Side-chain edits in a minibinder against a DUF3247 protein

The target was a DUF3247 domain-containing protein from Xanthomonadaceae: MAQFAERVVTDQAEIERLKAMILVLDEEARVEVELDDGQVLAGAVAIKPTLQVFIDPQGNEGTNGVLRLDDALEPEKPHFIPLASIVRVRRLEPDQPTILRRED

The starting binder was a 69-residue minibinder: LSGMTLDELGDEFEKAVRAGDIKKARAYLDELMRQLEKEPLPPDEKERFYMNAYMATGFLSALEKRAAQ

The two are predicted to dock like this:
Amino acid sequence: MAQFAERVVTDQAEIERLKAMILVLDEEARVEVELDDGQVLAGAVAIKPTLQVFIDPQGNEGTNGVLRLDDALEPEKPHFIPLASIVRVRRLEPDQPTILRRED
Amino acid sequence: LSGMTLDELGDEFEKAVRAGDIKKARAYLDELMRQLEKEPLPPDEKERFYMNAYMATGFLSALEKRAAQ
Repeated sequence: MAQFAERVVTDQAEIERLKAMILVLDEEARVEVELDDGQVLAGAVAIKPTLQVFIDPQGNEGTNGVLRLDDALEPEKPHFIPLASIVRVRRLEPDQPTILRRED
Repeated sequence: LSGMTLDELGDEFEKAVRAGDIKKARAYLDELMRQLEKEPLPPDEKERFYMNAYMATGFLSALEKRAAQ
């Protein structure tokens, strides 16, 4: 069954970027994402996204995916974010107990 | 639209898109979203429909905007 998106990615280098991004986006991971319009969102990954095939408004077939982010401040307020619109992802609060024990 | 499953609504949406019938596509997507909000589905299945519907909403909005130019 065909899926439709506003934008799709066909460039292999960009597809590899999306794959690398997905590796950071583990279920329940807390992340900050920056969108290509400058918007920055923070929250918990609801489910690890996957790359899928979509058709854009010009009829081009290409790659994209959807990230659901449960907002950090209002967790009942989900964000659905096209992966191709994300320019940067950063993990928040990495699990490093030694950092928490050091007050340097 | 009564008695149509979410999958059937998605199929009719796709057929309308491929036929270039933006008004029909919007009607099917709106009905899909309405039923999805009310339907008692397993959380994983409901999320899959929401994610696909969200992407389709952006797609359709882009088509409608271009048609208005």

The site lay mostly on target strands. The binder's first helix met the target's Ala2 and Phe4, while its third helix ran from Arg68 and Phe80, past Val66 and Pro82, to Phe4 and Pro57. All structures and binding effects described here were computed, and none was measured.

The first candidate put glutamate in place of Tyr50, a third-helix residue that lay against the target's Phe80. Predicted binding went up, and this became the running best. Glu50 kept the Phe80 contact and formed a salt bridge with the target's Arg68, so complementary charge was the likely benefit.

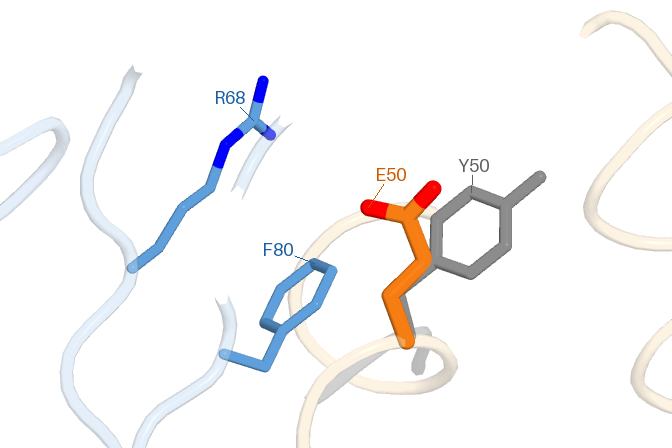
Glutamate (orange) in place of Tyr50 (gray), with the target's Arg68 and Phe80 (blue). In every panel, a dashed line is a polar contact in that particular model; the description keeps to bonds found in a majority of the models.

Next came methionine in place of Glu14, which from the first helix touched the target's Ala2 and Phe4 and hydrogen-bonded to the Ala2 backbone. This variant's computed binding trailed that of the running best. Methionine kept both contacts but lost the hydrogen bond, which probably explained the drop.

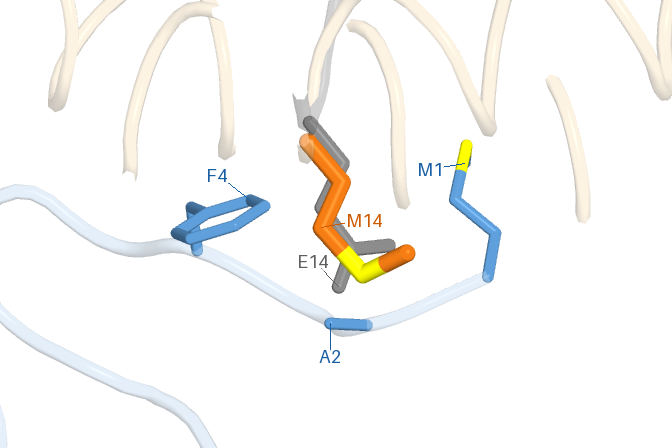
Methionine in place of Glu14, beside the target's Met1, Ala2 and Phe4.

Another candidate had methionine in place of Phe59, whose ring sat on the third helix against the target's Phe4, Ala5, Asp56 and Pro57. Binding worsened in the prediction. Methionine traded Asp56 for Glu6, and the binder's Tyr54 lost its hold on the target's Pro82 and the Phe80 backbone. A flexible chain seemingly seated the helix less well than a flat ring.

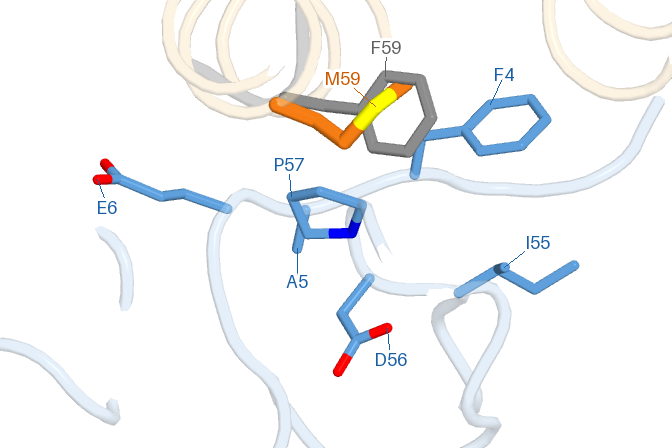
Methionine in place of Phe59, with the target's Phe4, Ala5, Glu6, Asp56 and Pro57.

The following candidate combined tyrosine in place of Phe13, lysine in place of Glu50 and arginine in place of Tyr54. On the target, Phe13 had touched Phe4, Glu50 had met Arg68 and Phe80, and Tyr54 had contacted Phe80 and Pro82. With these swaps the binder ended up weaker, as modelled. Arg54 preserved the old contacts, but Tyr13 shifted to the target's Ala2, Lys50 lost the salt bridge, and a backbone hydrogen bond between binder Ala56 and target Phe4 disappeared. Positive charge near Arg68 plausibly hurt, though no edit was isolated.

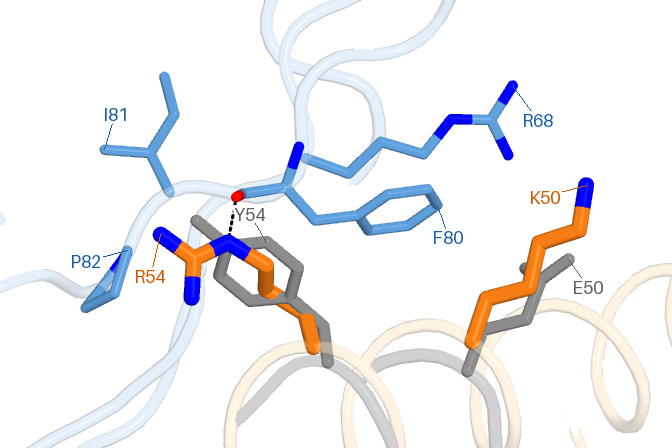
Arginine in place of Tyr54 and lysine in place of Glu50, near the target's Arg68, Phe80 and Pro82.

Leucine in place of Gly10, leucine in place of Glu14 and asparagine in place of Phe59 were then tried together. Gly10 had only grazed the target's Met1, while Glu14 bonded to Ala2 and Phe59 covered Phe4 and Pro57. Binding was expected to fall steeply. No reliable bound arrangement emerged, so the cause was uncertain, although edits at 14 and 59 had each been costly alone.

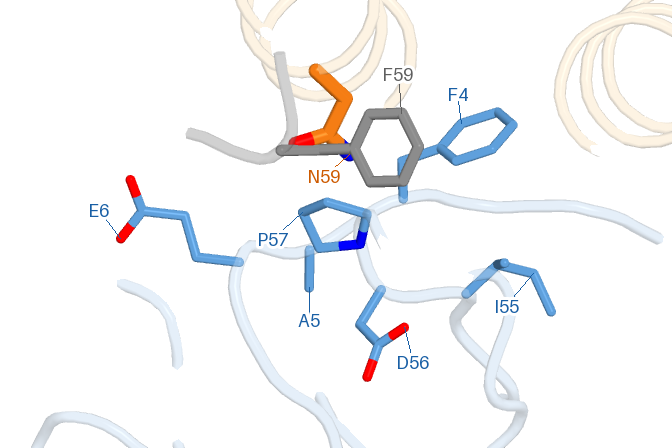
Asparagine in place of Phe59, with the target's Phe4, Ala5, Asp56 and Pro57.

Glutamate in place of Asp11 altered a first-helix residue that scarcely reached the target's Met1. Predicted binding stayed put, and the edit was not kept. The longer acid remained just as peripheral.

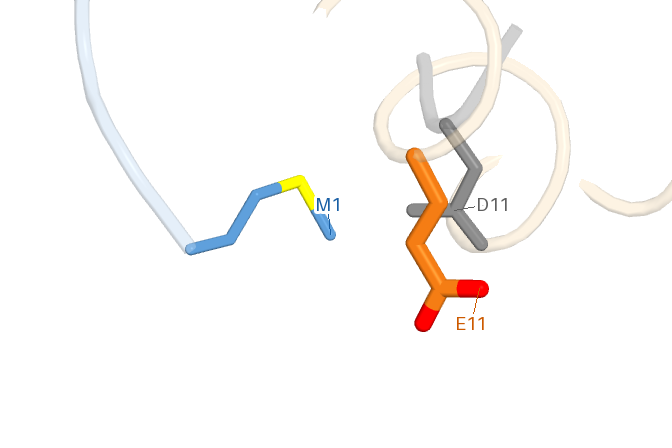
Glutamate in place of Asp11, near the target's Met1.

Lysine in place of Arg66 changed a residue late in the third helix that brushed the target's Gln58. Modelled binding resembled that of the running best, which stood. Lysine retained the charge and the faint contact, so little had apparently changed.

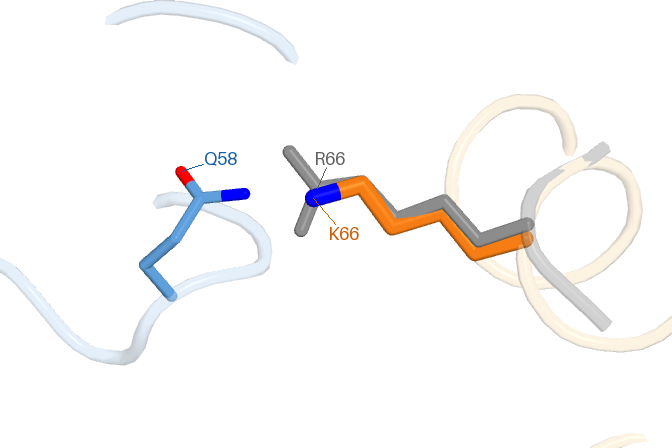
Lysine in place of Arg66, near the target's Gln58.

The next candidate carried phenylalanine in place of Tyr54, serine in place of Gly58 and valine in place of Phe59. On the target, Tyr54 had engaged Phe80 and Pro82, Gly58 had skimmed Glu6, and Phe59 had spanned Phe4 to Pro57. Computed binding worsened greatly. Ser58 met Glu6, but the new ring at 54 held only Phe80, Val59 missed Asp56, and the binder's Ala56 lost its backbone bond. Shrinking residue 59 was a reasonable suspect, though the edits were confounded.

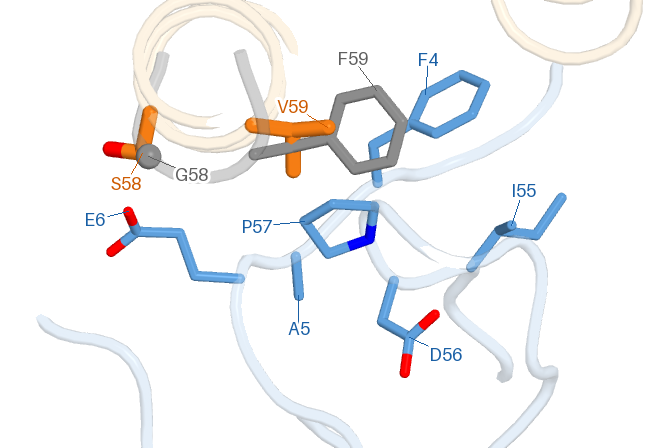
Valine in place of Phe59 and serine in place of Gly58, with the target's Phe4, Glu6, Asp56 and Pro57.

Tryptophan in place of Met51 enlarged a third-helix residue resting on the target's Val66 and Phe80. The swap left a weaker binder in the prediction. Tryptophan kept Val66 but left Phe80 for the target's Gln3, Gln52 and Phe54. It was probably too bulky for methionine's spot, and its new neighbors did not compensate.

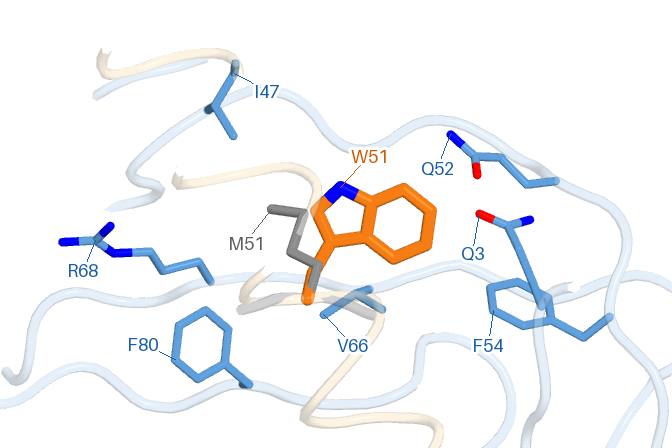
Tryptophan in place of Met51, among the target's Gln3, Gln52, Phe54, Val66 and Phe80.

Glutamine in place of Met55 changed a mid-helix residue nestled among the target's Phe54, Asn64, Val66 and Pro82. Binding was expected to fall sharply. Glutamine reached the target's Ala5 and hydrogen-bonded to the Gly65 backbone, but lost Pro82. In this largely nonpolar pocket, one hydrogen bond likely could not repay the cost of stripping water from an amide.

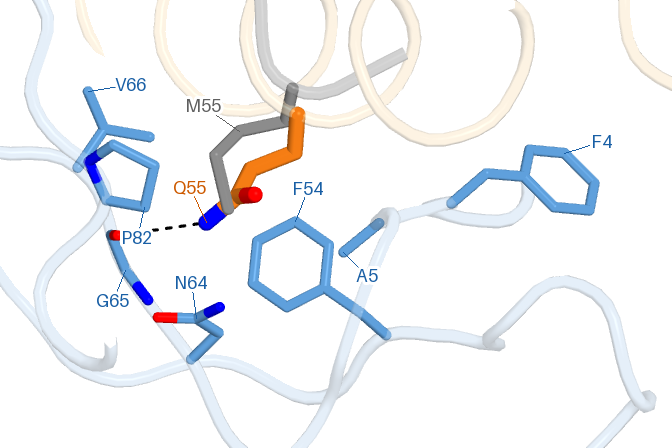
Glutamine in place of Met55, with the target's Phe54, Asn64, Gly65, Val66 and Pro82.

Phenylalanine in place of Tyr54 was then tried alone. The binder's tyrosine had touched the target's Phe80 and Pro82 and hydrogen-bonded to the Phe80 backbone. Predicted binding went up, and the edit joined Glu50 in the running best. The hydrogen bond was gone, but the ring now contacted Val66, Phe80, Ile81 and Pro82, and the binder's Asn52 bonded to the target's Gln3. Losing the hydroxyl apparently let the ring settle into the hydrophobic patch. The earlier triple's decline thus seemed to depend on its other edits.

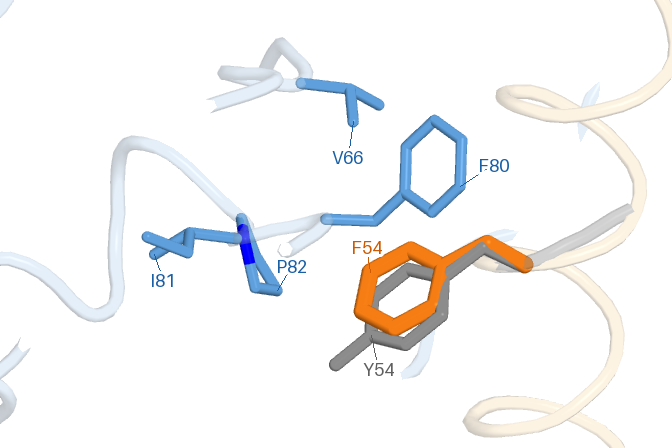
Phenylalanine in place of Tyr54, against the target's Val66, Phe80, Ile81 and Pro82.

Histidine in place of Phe13, leucine in place of the binder's Phe54 and phenylalanine in place of Leu63 followed. These positions had touched the target's Phe4, the patch around Phe80, and Pro57, respectively. Computed binding trailed the running best by a wide margin. His13 and Phe63 kept their partners, whereas Leu54 retained only Phe80. That lost packing offered a likely, though unisolated, explanation.

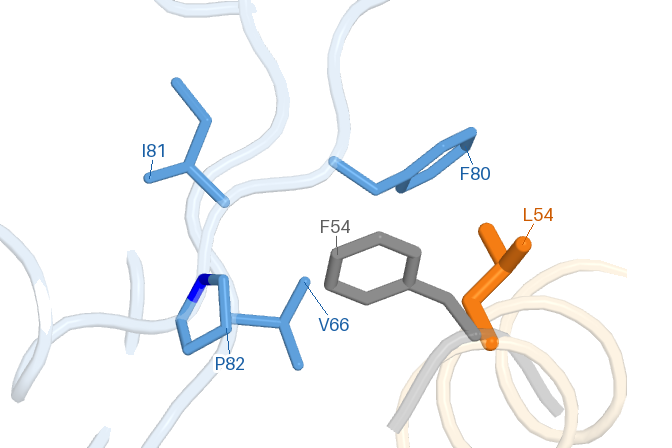
Leucine in place of the binder's Phe54, with the target's Val66, Phe80, Ile81 and Pro82.

Another candidate had lysine in place of Val17, leucine in place of Met51 and tyrosine in place of the binder's Phe54. Val17 had rested on the target's Phe4, and the other two on the surface around Val66 and Phe80. Predicted binding worsened severely, and the complex could not be modelled with confidence. Tyrosine had been tolerated before, so a charge against Phe4 or the branched leucine may have contributed.

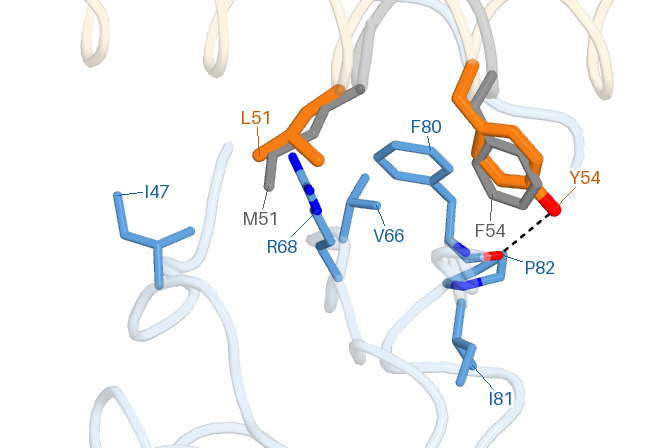
Tyrosine in place of the binder's Phe54 and leucine in place of Met51, near the target's Val66, Phe80 and Pro82.

Proline in place of Met51, isoleucine in place of Asn52 and proline in place of Gly58 came next, all in the third helix. On the target, Met51 had touched Val66 and Phe80, Asn52 had bonded to Gln3, and Gly58 had barely reached Glu6. The swaps gave a stronger predicted binder, and all three entered the running best. Pro51 kept Val66, Ile52 leaned on Gln3, and Pro58 met Glu6. The binder's Phe49, Glu50 and Ala62 picked up the target's Met1, Phe80 and Pro57, respectively, while Ala56 lost its backbone bond. Proline usually disrupts helices, and these shifts suggested a reseated helix, but no single edit could be credited.

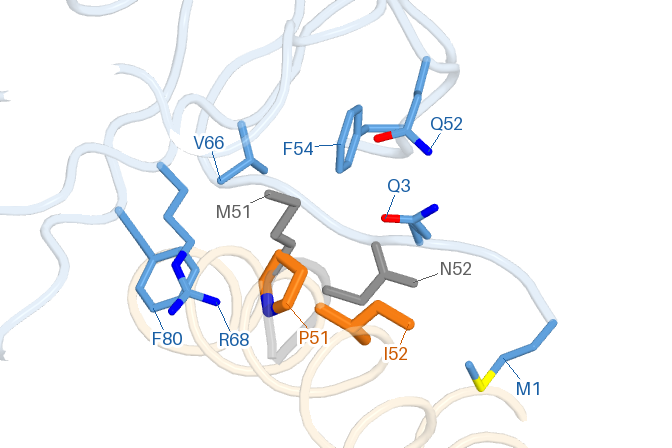
Proline in place of Met51 and isoleucine in place of Asn52, with the target's Met1, Gln3, Val66 and Phe80.

Phenylalanine in place of Arg18, leucine in place of Pro58 and arginine in place of Phe59 were then combined. Arg18 had grazed the target's Ala2 and Ile55, Pro58 had touched Glu6, and Phe59 still lay across Phe4 and Pro57. Binding was expected to fall a long way. No dependable complex was available to explain it, although the result fitted the pattern of every earlier replacement of Phe59.

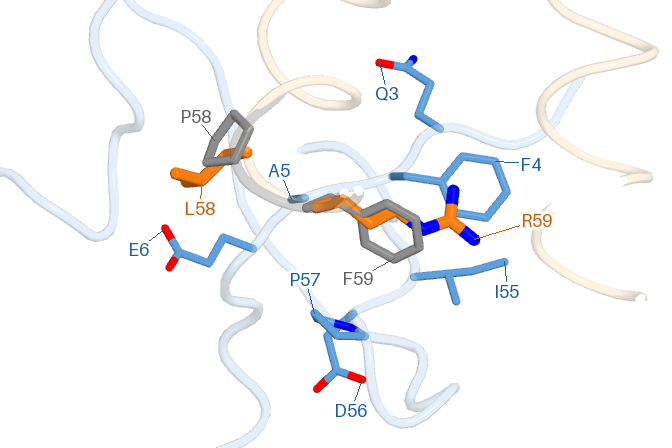
Arginine in place of Phe59 and leucine in place of Pro58, laid onto the earlier design's pose beside the target's Phe4, Glu6 and Pro57.

Methionine in place of Gly10 added a side chain where the first helix only skirted the target's Met1. Predicted binding stayed put, and the edit was left out. Met10 packed against Met1, but the binder's Ile52 lost the target's Gln3, perhaps offsetting the gain.

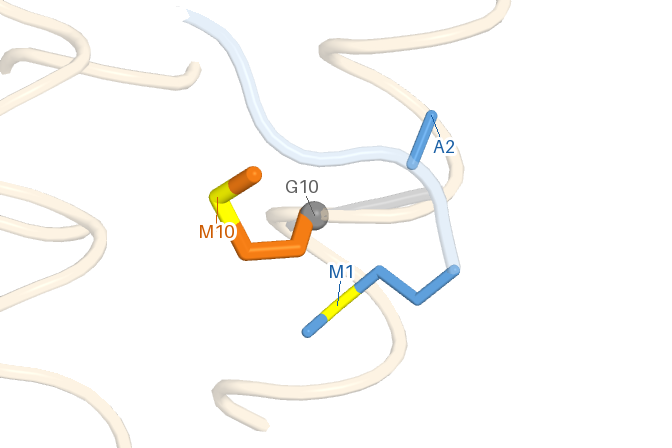
Methionine in place of Gly10, beside the target's Met1 and Ala2.

The overall best carried Glu50, Pro51, Ile52, Phe54 and Pro58, and was predicted to bind far better than the start, with a confidently modelled interface: LSGMTLDELGDEFEKAVRAGDIKKARAYLDELMRQLEKEPLPPDEKERFEPIAFMATPFLSALEKRAAQ

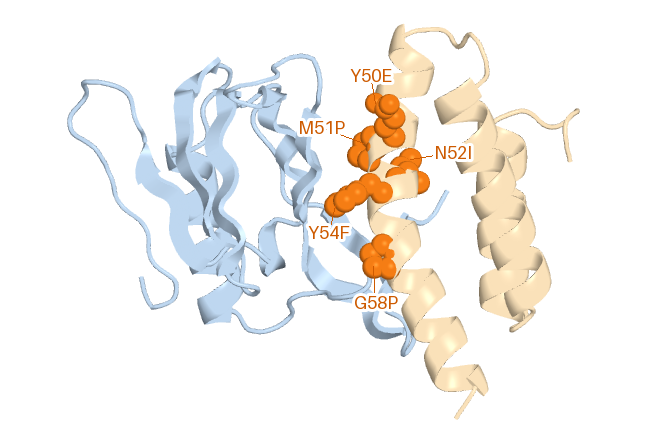
The final complex, with the target pale blue, the binder pale orange and the side chains that differ from the start as orange spheres.

The predictions favored nonpolar anchors along the binder's third helix: phenylalanine at 54 on the target's Phe80, Ile81 and Pro82, methionine at 55 in the pocket by Val66, and phenylalanine at 59 across Phe4 and Pro57. On the first helix they favored Glu14 bonded to the target's Ala2 backbone, with Phe13 and Val17 retained against Phe4, though those two were never varied alone. Glutamate was preferred at 50, near the target's Arg68, although its salt bridge was not evident in the final complex. Pro51, Ile52 and Pro58 were supported only as a set, and the edits made singly at 10, 11 and 66 mattered little. The predictions argued against a polar residue at 55, a bulky one at 51, a nonpolar one at 14 and any tested replacement of Phe59, and more tentatively against positive charge at 50 or loss of the ring at 54.